# Replacements in an antibody Fv against ribosomal protein L15

The target was 50S ribosomal protein L15 from Alphaproteobacteria: MPIHRRLPKRGFVNIFRKTYVEVNIGNVQKSIDDGRIDATKPIDTASLQSAGLVGKPKDGVRLLANGDVSAKIEIHVAGASKSAISAVEKAGGSVVLPASAASE

The starting Fv, numbered sequentially along each chain (H: for heavy, L: for light, with target residues unprefixed): VH: QVQLPESGPRLVKPSETLSLTCSVSGESITTSKYAWTWIRQHPGKGLEWIGNILYSGITNYSPSLKTRLTISIDTSKNQFYLRLNSATAADTAVYYCARQKAYTFYNGVEHSHIDVWGQGTTVTVSS VL: DIVMTQSPLSLPVTPGEPASISCRSSQSLQDYDGDNDLDWYLQKPGQSPQLLIYLVPVHFSGVPDRFSGSGSGTYFTLKISRVEAEDVGVYYCMQTFQLPLTFGQGTKVEIK

Folding the sequences together gives this model.
Amino acid sequence: MPIHRRLPKRGFVNIFRKTYVEVNIGNVQKSIDDGRIDATKPIDTASLQSAGLVGKPKDGVRLLANGDVSAKIEIHVAGASKSAISAVEKAGGSVVLPASAASE
Amino acid sequence: QVQLPESGPRLVKPSETLSLTCSVSGESITTSKYAWTWIRQHPGKGLEWIGNILYSGITNYSPSLKTRLTISIDTSKNQFYLRLNSATAADTAVYYCARQKAYTFYNGVEHSHIDVWGQGTTVTVSS
Amino acid sequence: DIVMTQSPLSLPVTPGEPASISCRSSQSLQDYDGDNDLDWYLQKPGQSPQLLIYLVPVHFSGVPDRFSGSGSGTYFTLKISRVEAEDVGVYYCMQTFQLPLTFGQGTKVEIK
């Protein structure tokens, strides 16, 4: 059980917290290898849904670092762990976040 | 390659202001990917993070130095600066400027590893 | 402030042998996403520090495979599988979990 779902100090879920669908970079890479995602185009929630990695996207996709990525990708997600961003950047790609427009 | 040479006076008298310049070459400091950082190393001792500045002008300071410390940036010169007022002998150190990875999220910035270090400049605070 | 404590502070080594350095933090460095916000740096004699490992266990670009980082939470280890003469210097851990960033005291690795 994810710690955030089980252990708020009061035993209830914070109803104002955003709910993300988690996607690991290894599964993105596997989908590219299997031909279910075209790495030459920006990857977004629609691409991930088409590949079968995401069902109902809820508040959006959060990218996590489990597995490996070797493809150079531009991926658009609602959030990402630091290690996931690092892995994508090491492969020559980029992670684009909604508020990252301030980095323009 | 990115280089971060430090420059400034090597000798500072007690009570005066310690001032250093870091000249960033090989890339623009107007990126949200990095925080531009000062770190010092005291004689025979370890490393101390002093503070940093984002290209936007937002600063973060070590609490132990905050009351004497100013870090500023000049994007037109591709430089950032350290100013430490009321210098004492305890401020004698090798001073490094550094490039620190910053992860910019919609709800804030998270600071991470230092991937580029300057060569360091020794500043002595003595009469 | 998060206190970082390294052990040992001095580590004499023989080339070709393994080496291990530990780092403890006064609180957990694991964030919500499971990242461990701990880096390792090497300062060779007369040089500036250089990054080896970040977000343990991620290798920085160009760092030899003989260096590896492990651990989670409050206890972390840097290992050198076979020490080379060029590996001498002072090793530092640094936490990036919260400001102010803080370093361990350093571990001096030298040829005995």
């Amino acid at each position: 059980m994810p710690i955030h779902r089980r252990l708020p100090k009061r035993g209830f879920v914070n109803i104002f917290r955003k709910t993300y669908v988690e996607v690991n970079i290894g599964n993105v890479q596997k989908s590219i290898d299997d031909g279910r995602i075209d790495a030459t185009k920006p990857i977004d929630t629609a691409s991930l849904q088409s590949a079968g990695l995401v069902g109902k996207p809820k508040d959006g996709v959060r990218l996590l670092a489990n597995g490996d990525v070797s493809a150079k990708i531009e991926i658009h997600v609602a959030g990402a762990s630091k290690s996931a961003i690092s892995a994508v950047e090491k492969a020559g790609g980029s992670v684009v976040l909604p508020a990252s427009a301030a980095s323009e | 390659q990115v280089q971060l040479p430090e420059s400034g006076p090597r000798l500072v008298k007690p009570s005066e202001t310690l001032s250093l310049t870091c000249s960033v070459s090989g890339e623009s400091i107007t990126t949200s990917k990095y925080a531009w950082t000062w770190i010092r190393q005291h004689p025979g001792k370890g490393l101390e993070w002093i503070g940093n500045i984002l290209y936007s002008g937002i600063t973060n300071y070590s609490p132990s130095l905050k009351t004497r410390l100013t870090i500023s940036i000049d994007t037109s010169k591709n430089q950032f600066y350290l100013r430490l007022n009321s210098a004492t002998a305890a401020d004698t150190a090798v001073y490094y400027c550094a490039r620190q990875k910053a992860y910019t999220f919609y709800n804030g910035v998270e600071h991470s590893h230092i991937d580029v270090w300057g060569q360091g400049t020794t500043v002595t605070v003595s009469s | 402030d998060i206190v970082m404590t390294q052990s040992p502070l001095s580590l004499p080594v023989t080339p070709g042998e393994p080496a291990s350095i530990s780092c403890r933090s006064s609180q957990s460095l694991q964030d919500y996403d499971g990242d461990n916000d701990l880096d390792w740096y090497l300062q060779k004699p007369g040089q500036s520090p250089q990054l080896l490992i970040y977000l343990v266990p991620v290798h920085f670009s160009g760092v030899p495979d003989r260096f590896s980082g492990s651990g989670s939470g409050t206890y972390f280890t840097l290992k050198i599988s076979r020490v080379e003469a060029e590996d001498v210097g002072v090793y530092y851990c640094m936490q990036t979990f919260q400001l102010p960033l803080t370093f361990g005291q350093g571990t001096k690795v030298e040829i005995k």

All structures and binding outcomes here were computed, not measured.

## L:D33E + L:D37E

This mutant was predicted to perform far worse than the starting design. In CDR-L1, L:D33 had formed a salt bridge with R62, and L:D37 with K82. Glutamate kept the charge but added a methylene, which may have misplaced the carboxylates. With no reliable pose, that remained a guess.

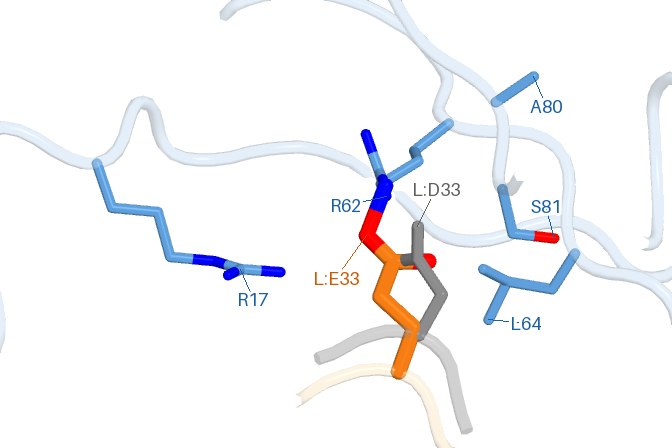
L:D33E, with the old side chain gray, the new one orange, and target residues including R62, L64 and S81 blue. The close-ups each come from a single predicted structure, whose polar contacts are dashed; a bond that most other predictions lack is treated as absent in the text.

## H:Y103K + L:Y32E

The modelled complex seemed far more loosely bound than the start, and its geometry was uncertain. H:Y103 in CDR-H3 had rested against K82 and I85, while L:Y32 in CDR-L1 had no lasting contact. Putting a positive charge in place of a ring beside K82 was a plausible cause.

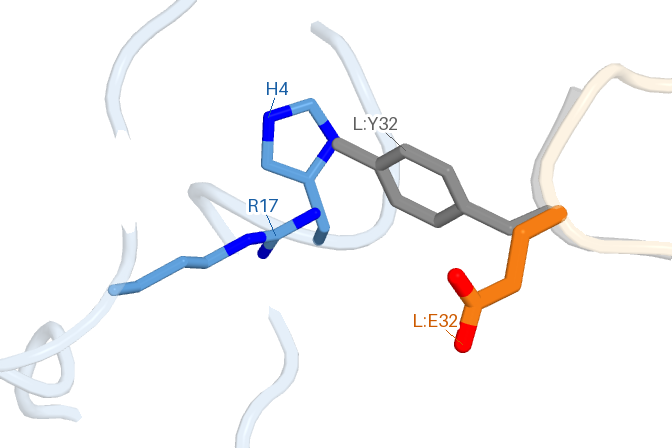
L:Y32E, overlaid on the earlier pose, with H4 and R17.

## H:K101R + H:Y106I

Binding was predicted to be favoured over the start, making this mutant the current lead. In CDR-H3, H:R101 preserved the lysine's salt bridge to E89, and H:I106 made a hydrophobic contact with A99, where tyrosine had lacked a steady partner. The pose also moved, so neither replacement could be credited alone.

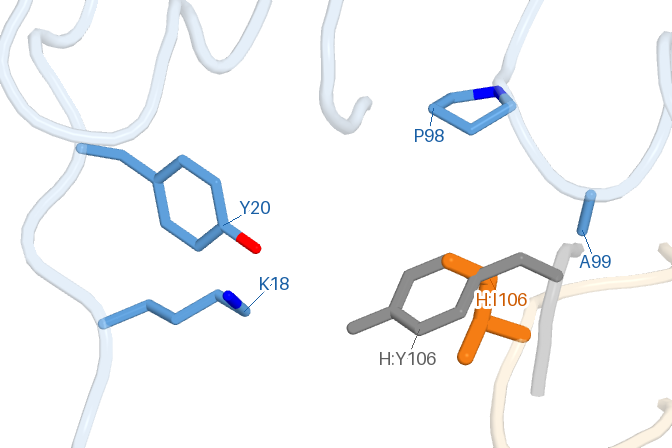
H:Y106I with K18, Y20, P98 and A99.

## L:Y32W + L:Y54H + L:F97G

This mutant lost predicted affinity relative to the current lead. Framework residue L:Y54 had hydrogen-bonded to S86, which the shorter histidine only grazed. Glycine removed the contact between L:F97 in CDR-L3 and K9, and L:W32 found no partner. The shifted pose brought L:L55 against S83, apparently too little compensation.

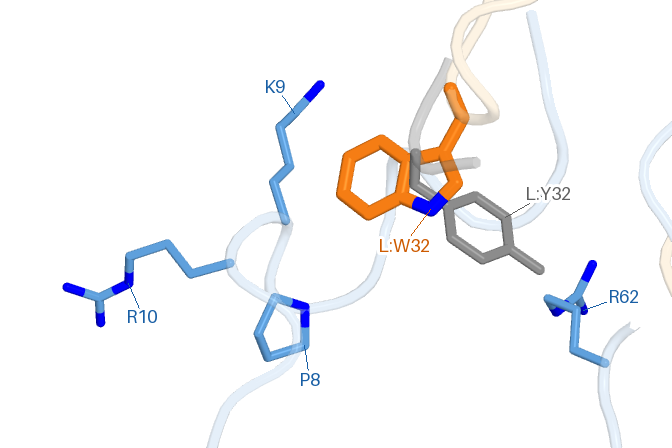
L:Y32W with P8, K9, R10 and R62.

## H:R101Y + L:Y54Q + L:L55Q

The computed change in binding was a large decrease, with no dependable pose. Tyrosine could not reproduce the salt bridge from H:R101 to E89. Flexible, polar glutamines also replaced the ring against S86 and the CDR-L2 leucine against K82. Any of these could have contributed.

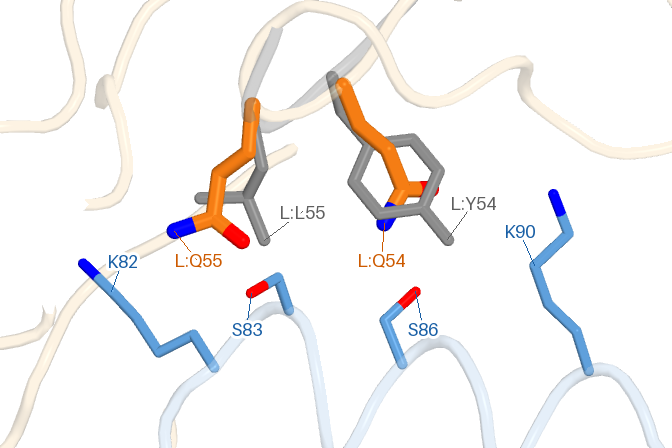
L:Y54Q + L:L55Q, overlaid on the earlier pose, with K82, S83, S86 and K90.

## H:F105L + L:T96E + L:F97W

In the prediction, this mutant performed far worse than the current lead. H:F105 in CDR-H3 had covered K82, I85 and L97, whereas leucine only brushed that area. In CDR-L3, the L:T96 backbone hydrogen bond and the L:F97 contact, both with K9, disappeared.

L:E96 gained a salt bridge to K82, but the pose shifted, and H:E110 and L:D31 lost theirs. The added acid seemed to displace the lysine's existing partners.

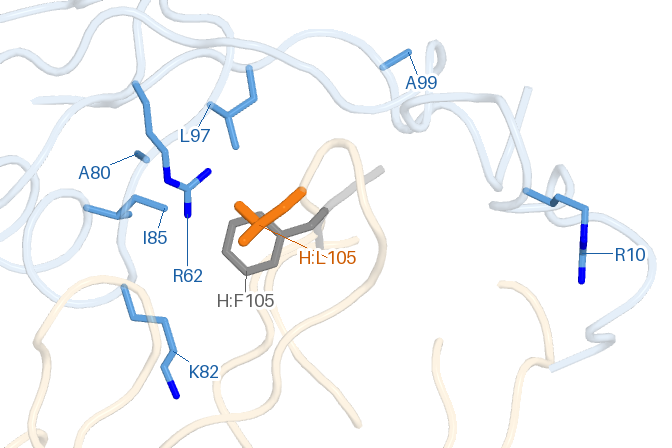
H:F105L with A80, K82, I85 and L97.

## H:Y103F + L:D33V

The predicted complex looked far more loosely bound. H:F103 still lay against K82 and I85, and L:V33 against S81, but valine gave up the R62 salt bridge and the L64 contact. The pose moved, and L:Y54 lost its hydrogen bond to S86. That wider rearrangement may have mattered more than any local loss.

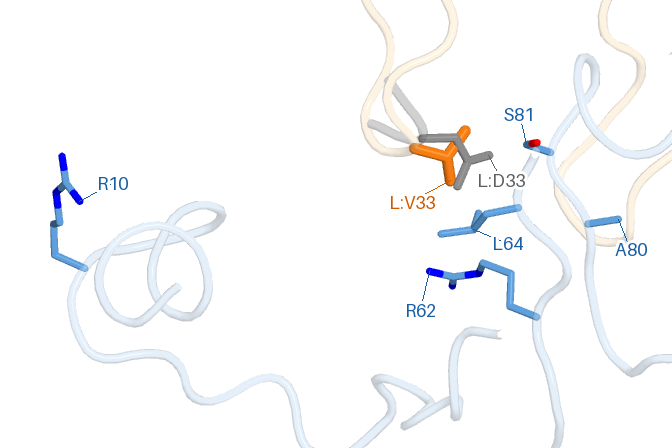
L:D33V with R62, L64, A80 and S81.

## L:Y54F + L:L55E

Interaction with the target was predicted to be strongly disfavoured, and no trustworthy pose emerged. Phenylalanine lacked the hydroxyl for bonding to S86. Glutamate might have looked attractive beside K82, but the leucine it replaced probably suited the hydrocarbon stem of that lysine.

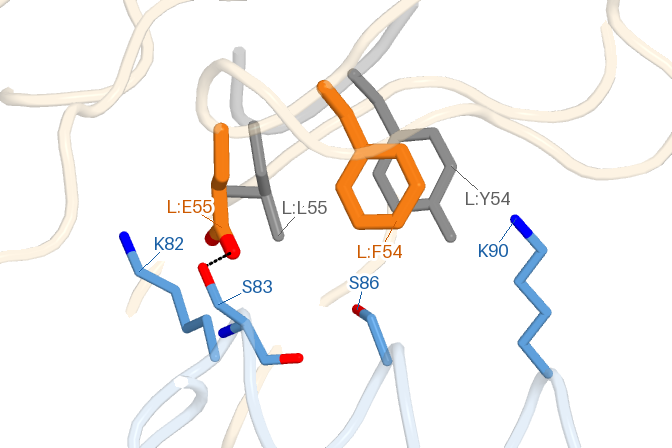
L:Y54F + L:L55E with K82, S83, S86 and K90.

## H:N107T + L:D31H

This mutant lost much of its modelled affinity and could not be placed with confidence. H:N107 in CDR-H3 had only skimmed G11, whereas L:D31 in CDR-L1 had formed a salt bridge with K82. Losing that negative charge seemed the likelier cause.

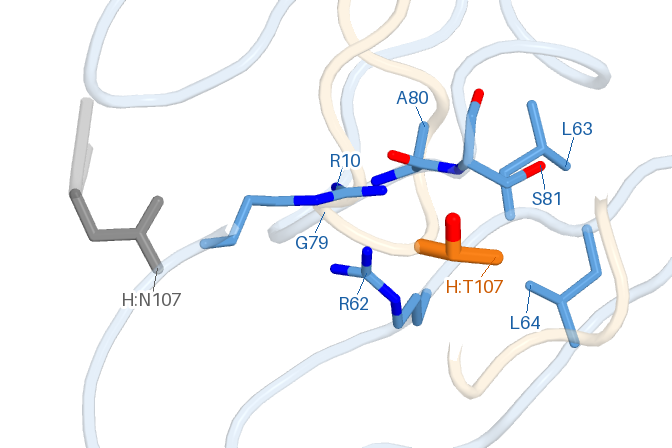
H:N107T, overlaid on the earlier pose, with R10, R62, L64 and S81.

## H:T104N + L:Y32R

Computed binding increased, and this mutant became the current lead. Neither position, in CDR-H3 and CDR-L1 respectively, held a steady target contact before or after. Nearby, H:I106 settled against P98. A small loop adjustment was possible, but the contacts did not really explain the gain.

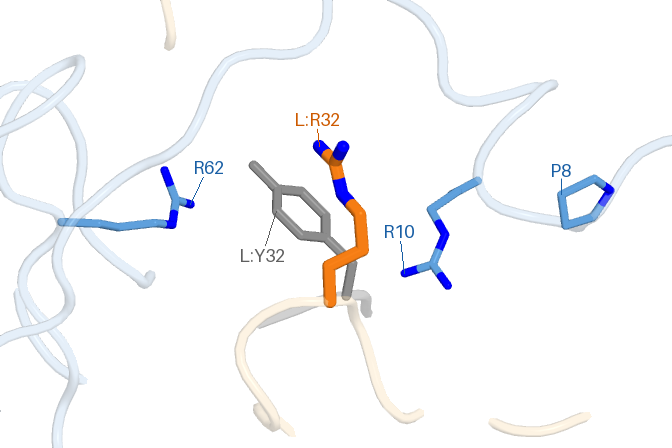
L:Y32R with P8, R10 and R62.

## H:K33R + H:F105L

This mutant was expected to perform worse than the current lead. In CDR-H1, H:R33 formed a salt bridge with E89, which lysine had hardly reached. However, H:L105 again made only glancing contacts where phenylalanine had fitted against K82, I85 and L97. The new ion pair apparently could not make up for the ring's broad surface.

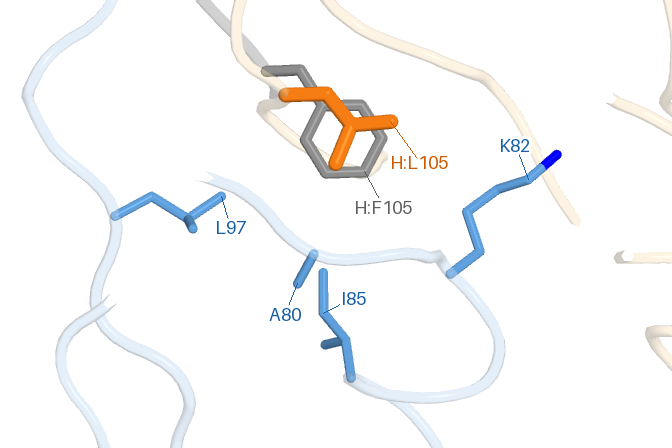
H:F105L with A80, K82, I85 and L97.

## H:Y103D + H:I106V

The modelled complex appeared far more loosely bound. H:D103 lost the K82 contact and scarcely reached I85, while the smaller H:V106 loosened against P98. Elsewhere in CDR-H3, H:F105 left K82 and I85 for G79, and H:E110 lost its salt bridge. New K82 contacts from H:H111 and H:S112 did not rescue the mutant, suggesting that the larger side chains had helped organise the loop.

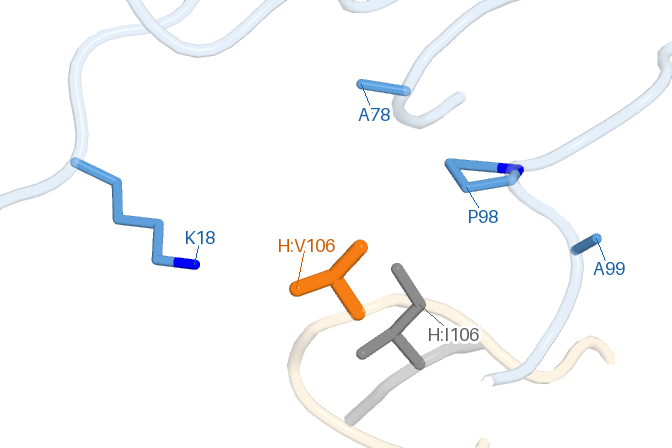
H:I106V with K18, A78, P98 and A99.

## H:Y103S + L:D35S

Binding was computed to be heavily disfavoured, with no credible pose. L:D35 in CDR-L1 had hydrogen-bonded to S83 and to the backbone of K82 and S83, at the start of a helix, where a carboxylate is typically welcome. Serine probably did that job poorly, although the simultaneous loss of the H:Y103 ring obscured the cause.

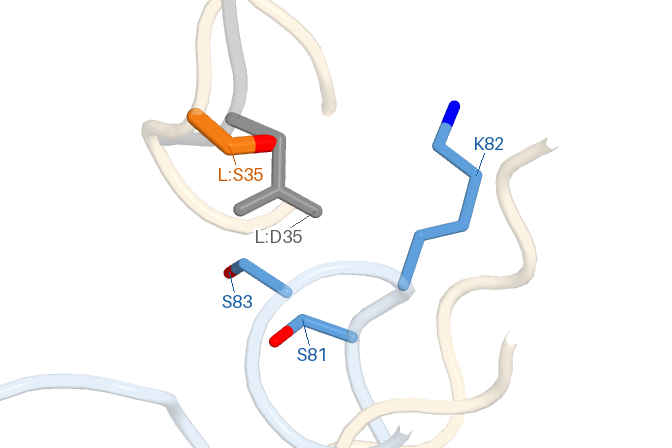
L:D35S, overlaid on the earlier pose, with S81, K82 and S83.

## L:D33R + L:D37L

This mutant roughly kept its predicted affinity, and the current lead stayed unchanged. L:R33 retained the S81 contact but lost R62 and L64, and L:L37 hardly reached K82. The L:D31 salt bridge went too, as did the contact between H:I106 and P98. Closer packing of H:E110 and L:D35 around K82 may have compensated, but the contacts explained this tolerance poorly.

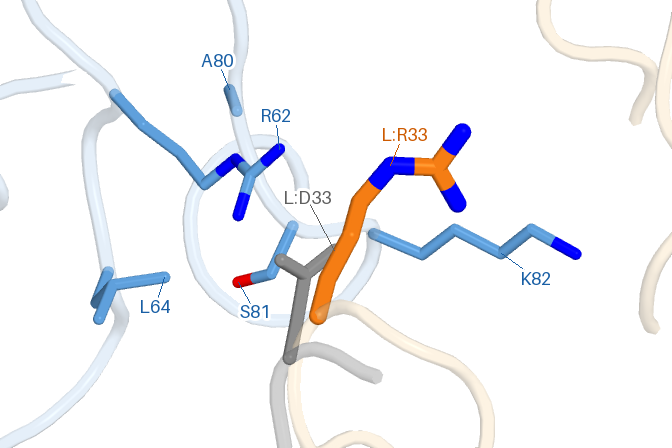
L:D33R with R62, L64, S81 and K82.

## H:N107Y + H:H113E + L:V58I

Predicted binding rose, and this mutant became the current lead. In CDR-L2, L:V58 had only grazed S86 and K90, whereas the larger isoleucine sat against S83 in a shifted pose. Neither CDR-H3 position had a steady contact before or after, though indirect effects from them could not be excluded.

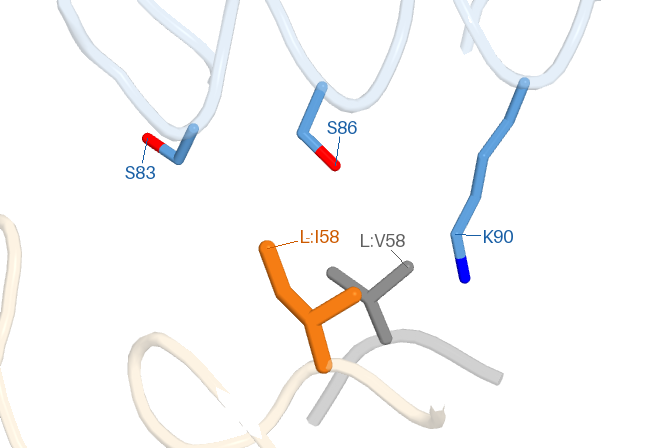
L:V58I with S83, S86 and K90.

## H:T31N + H:S32T

This mutant was predicted to perform about on par with the current lead and was not kept. Neither CDR-H1 position engaged the target steadily in either form. The pose shifted and H:K33 gained a salt bridge to E89, without evident benefit.

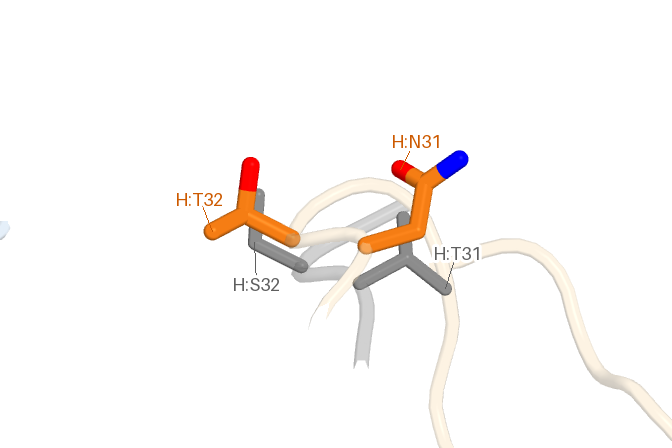
H:T31N + H:S32T, with no target residue close enough to draw.

## The resulting design and what the target wanted

The best design carried H:K101R + H:T104N + H:Y106I + H:N107Y + H:H113E + L:Y32R + L:V58I. Its interface was confidently modelled, and it was predicted to bind far better than the start.

Its sequence was: VH: QVQLPESGPRLVKPSETLSLTCSVSGESITTSKYAWTWIRQHPGKGLEWIGNILYSGITNYSPSLKTRLTISIDTSKNQFYLRLNSATAADTAVYYCARQRAYNFIYGVEHSEIDVWGQGTTVTVSS VL: DIVMTQSPLSLPVTPGEPASISCRSSQSLQDRDGDNDLDWYLQKPGQSPQLLIYLVPIHFSGVPDRFSGSGSGTYFTLKISRVEAEDVGVYYCMQTFQLPLTFGQGTKVEIK

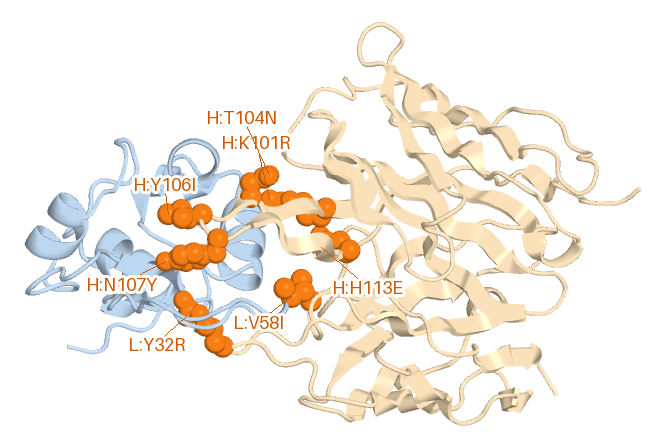
The final complex, with the target pale blue, the binder pale orange, and side chains that differ from the start as orange spheres.

The predictions favoured a binder that gripped the helix from K82 to K90. Aromatic rings at H:Y103 and H:F105 covered K82 and I85, with H:F105 also reaching L97. K82 had both acidic partners, H:E110 and L:D37, and a hydrophobic one, L:L55. The carboxylate of L:D35 held the start of the helix, L:I58 lay against S83, L:Y54 hydrogen-bonded to S86, positively charged H:R101 paired with E89, and L:H59 made a backbone hydrogen bond with K90.

Charge matching alone was a weak guide. Added salt bridges did not reliably improve predicted binding, those from L:D33 and L:D37 were dispensable in one combination, and L:R32 ended up against the like-charged R6.

Although no replacement was tested alone, the predictions argued against removing the rings at H:Y103 or H:F105, replacing L:Y54, making L:L55 polar, or neutralising H:R101, L:D31 or L:D35. They favoured keeping the chemistry of that core and varying the loop positions around its edge.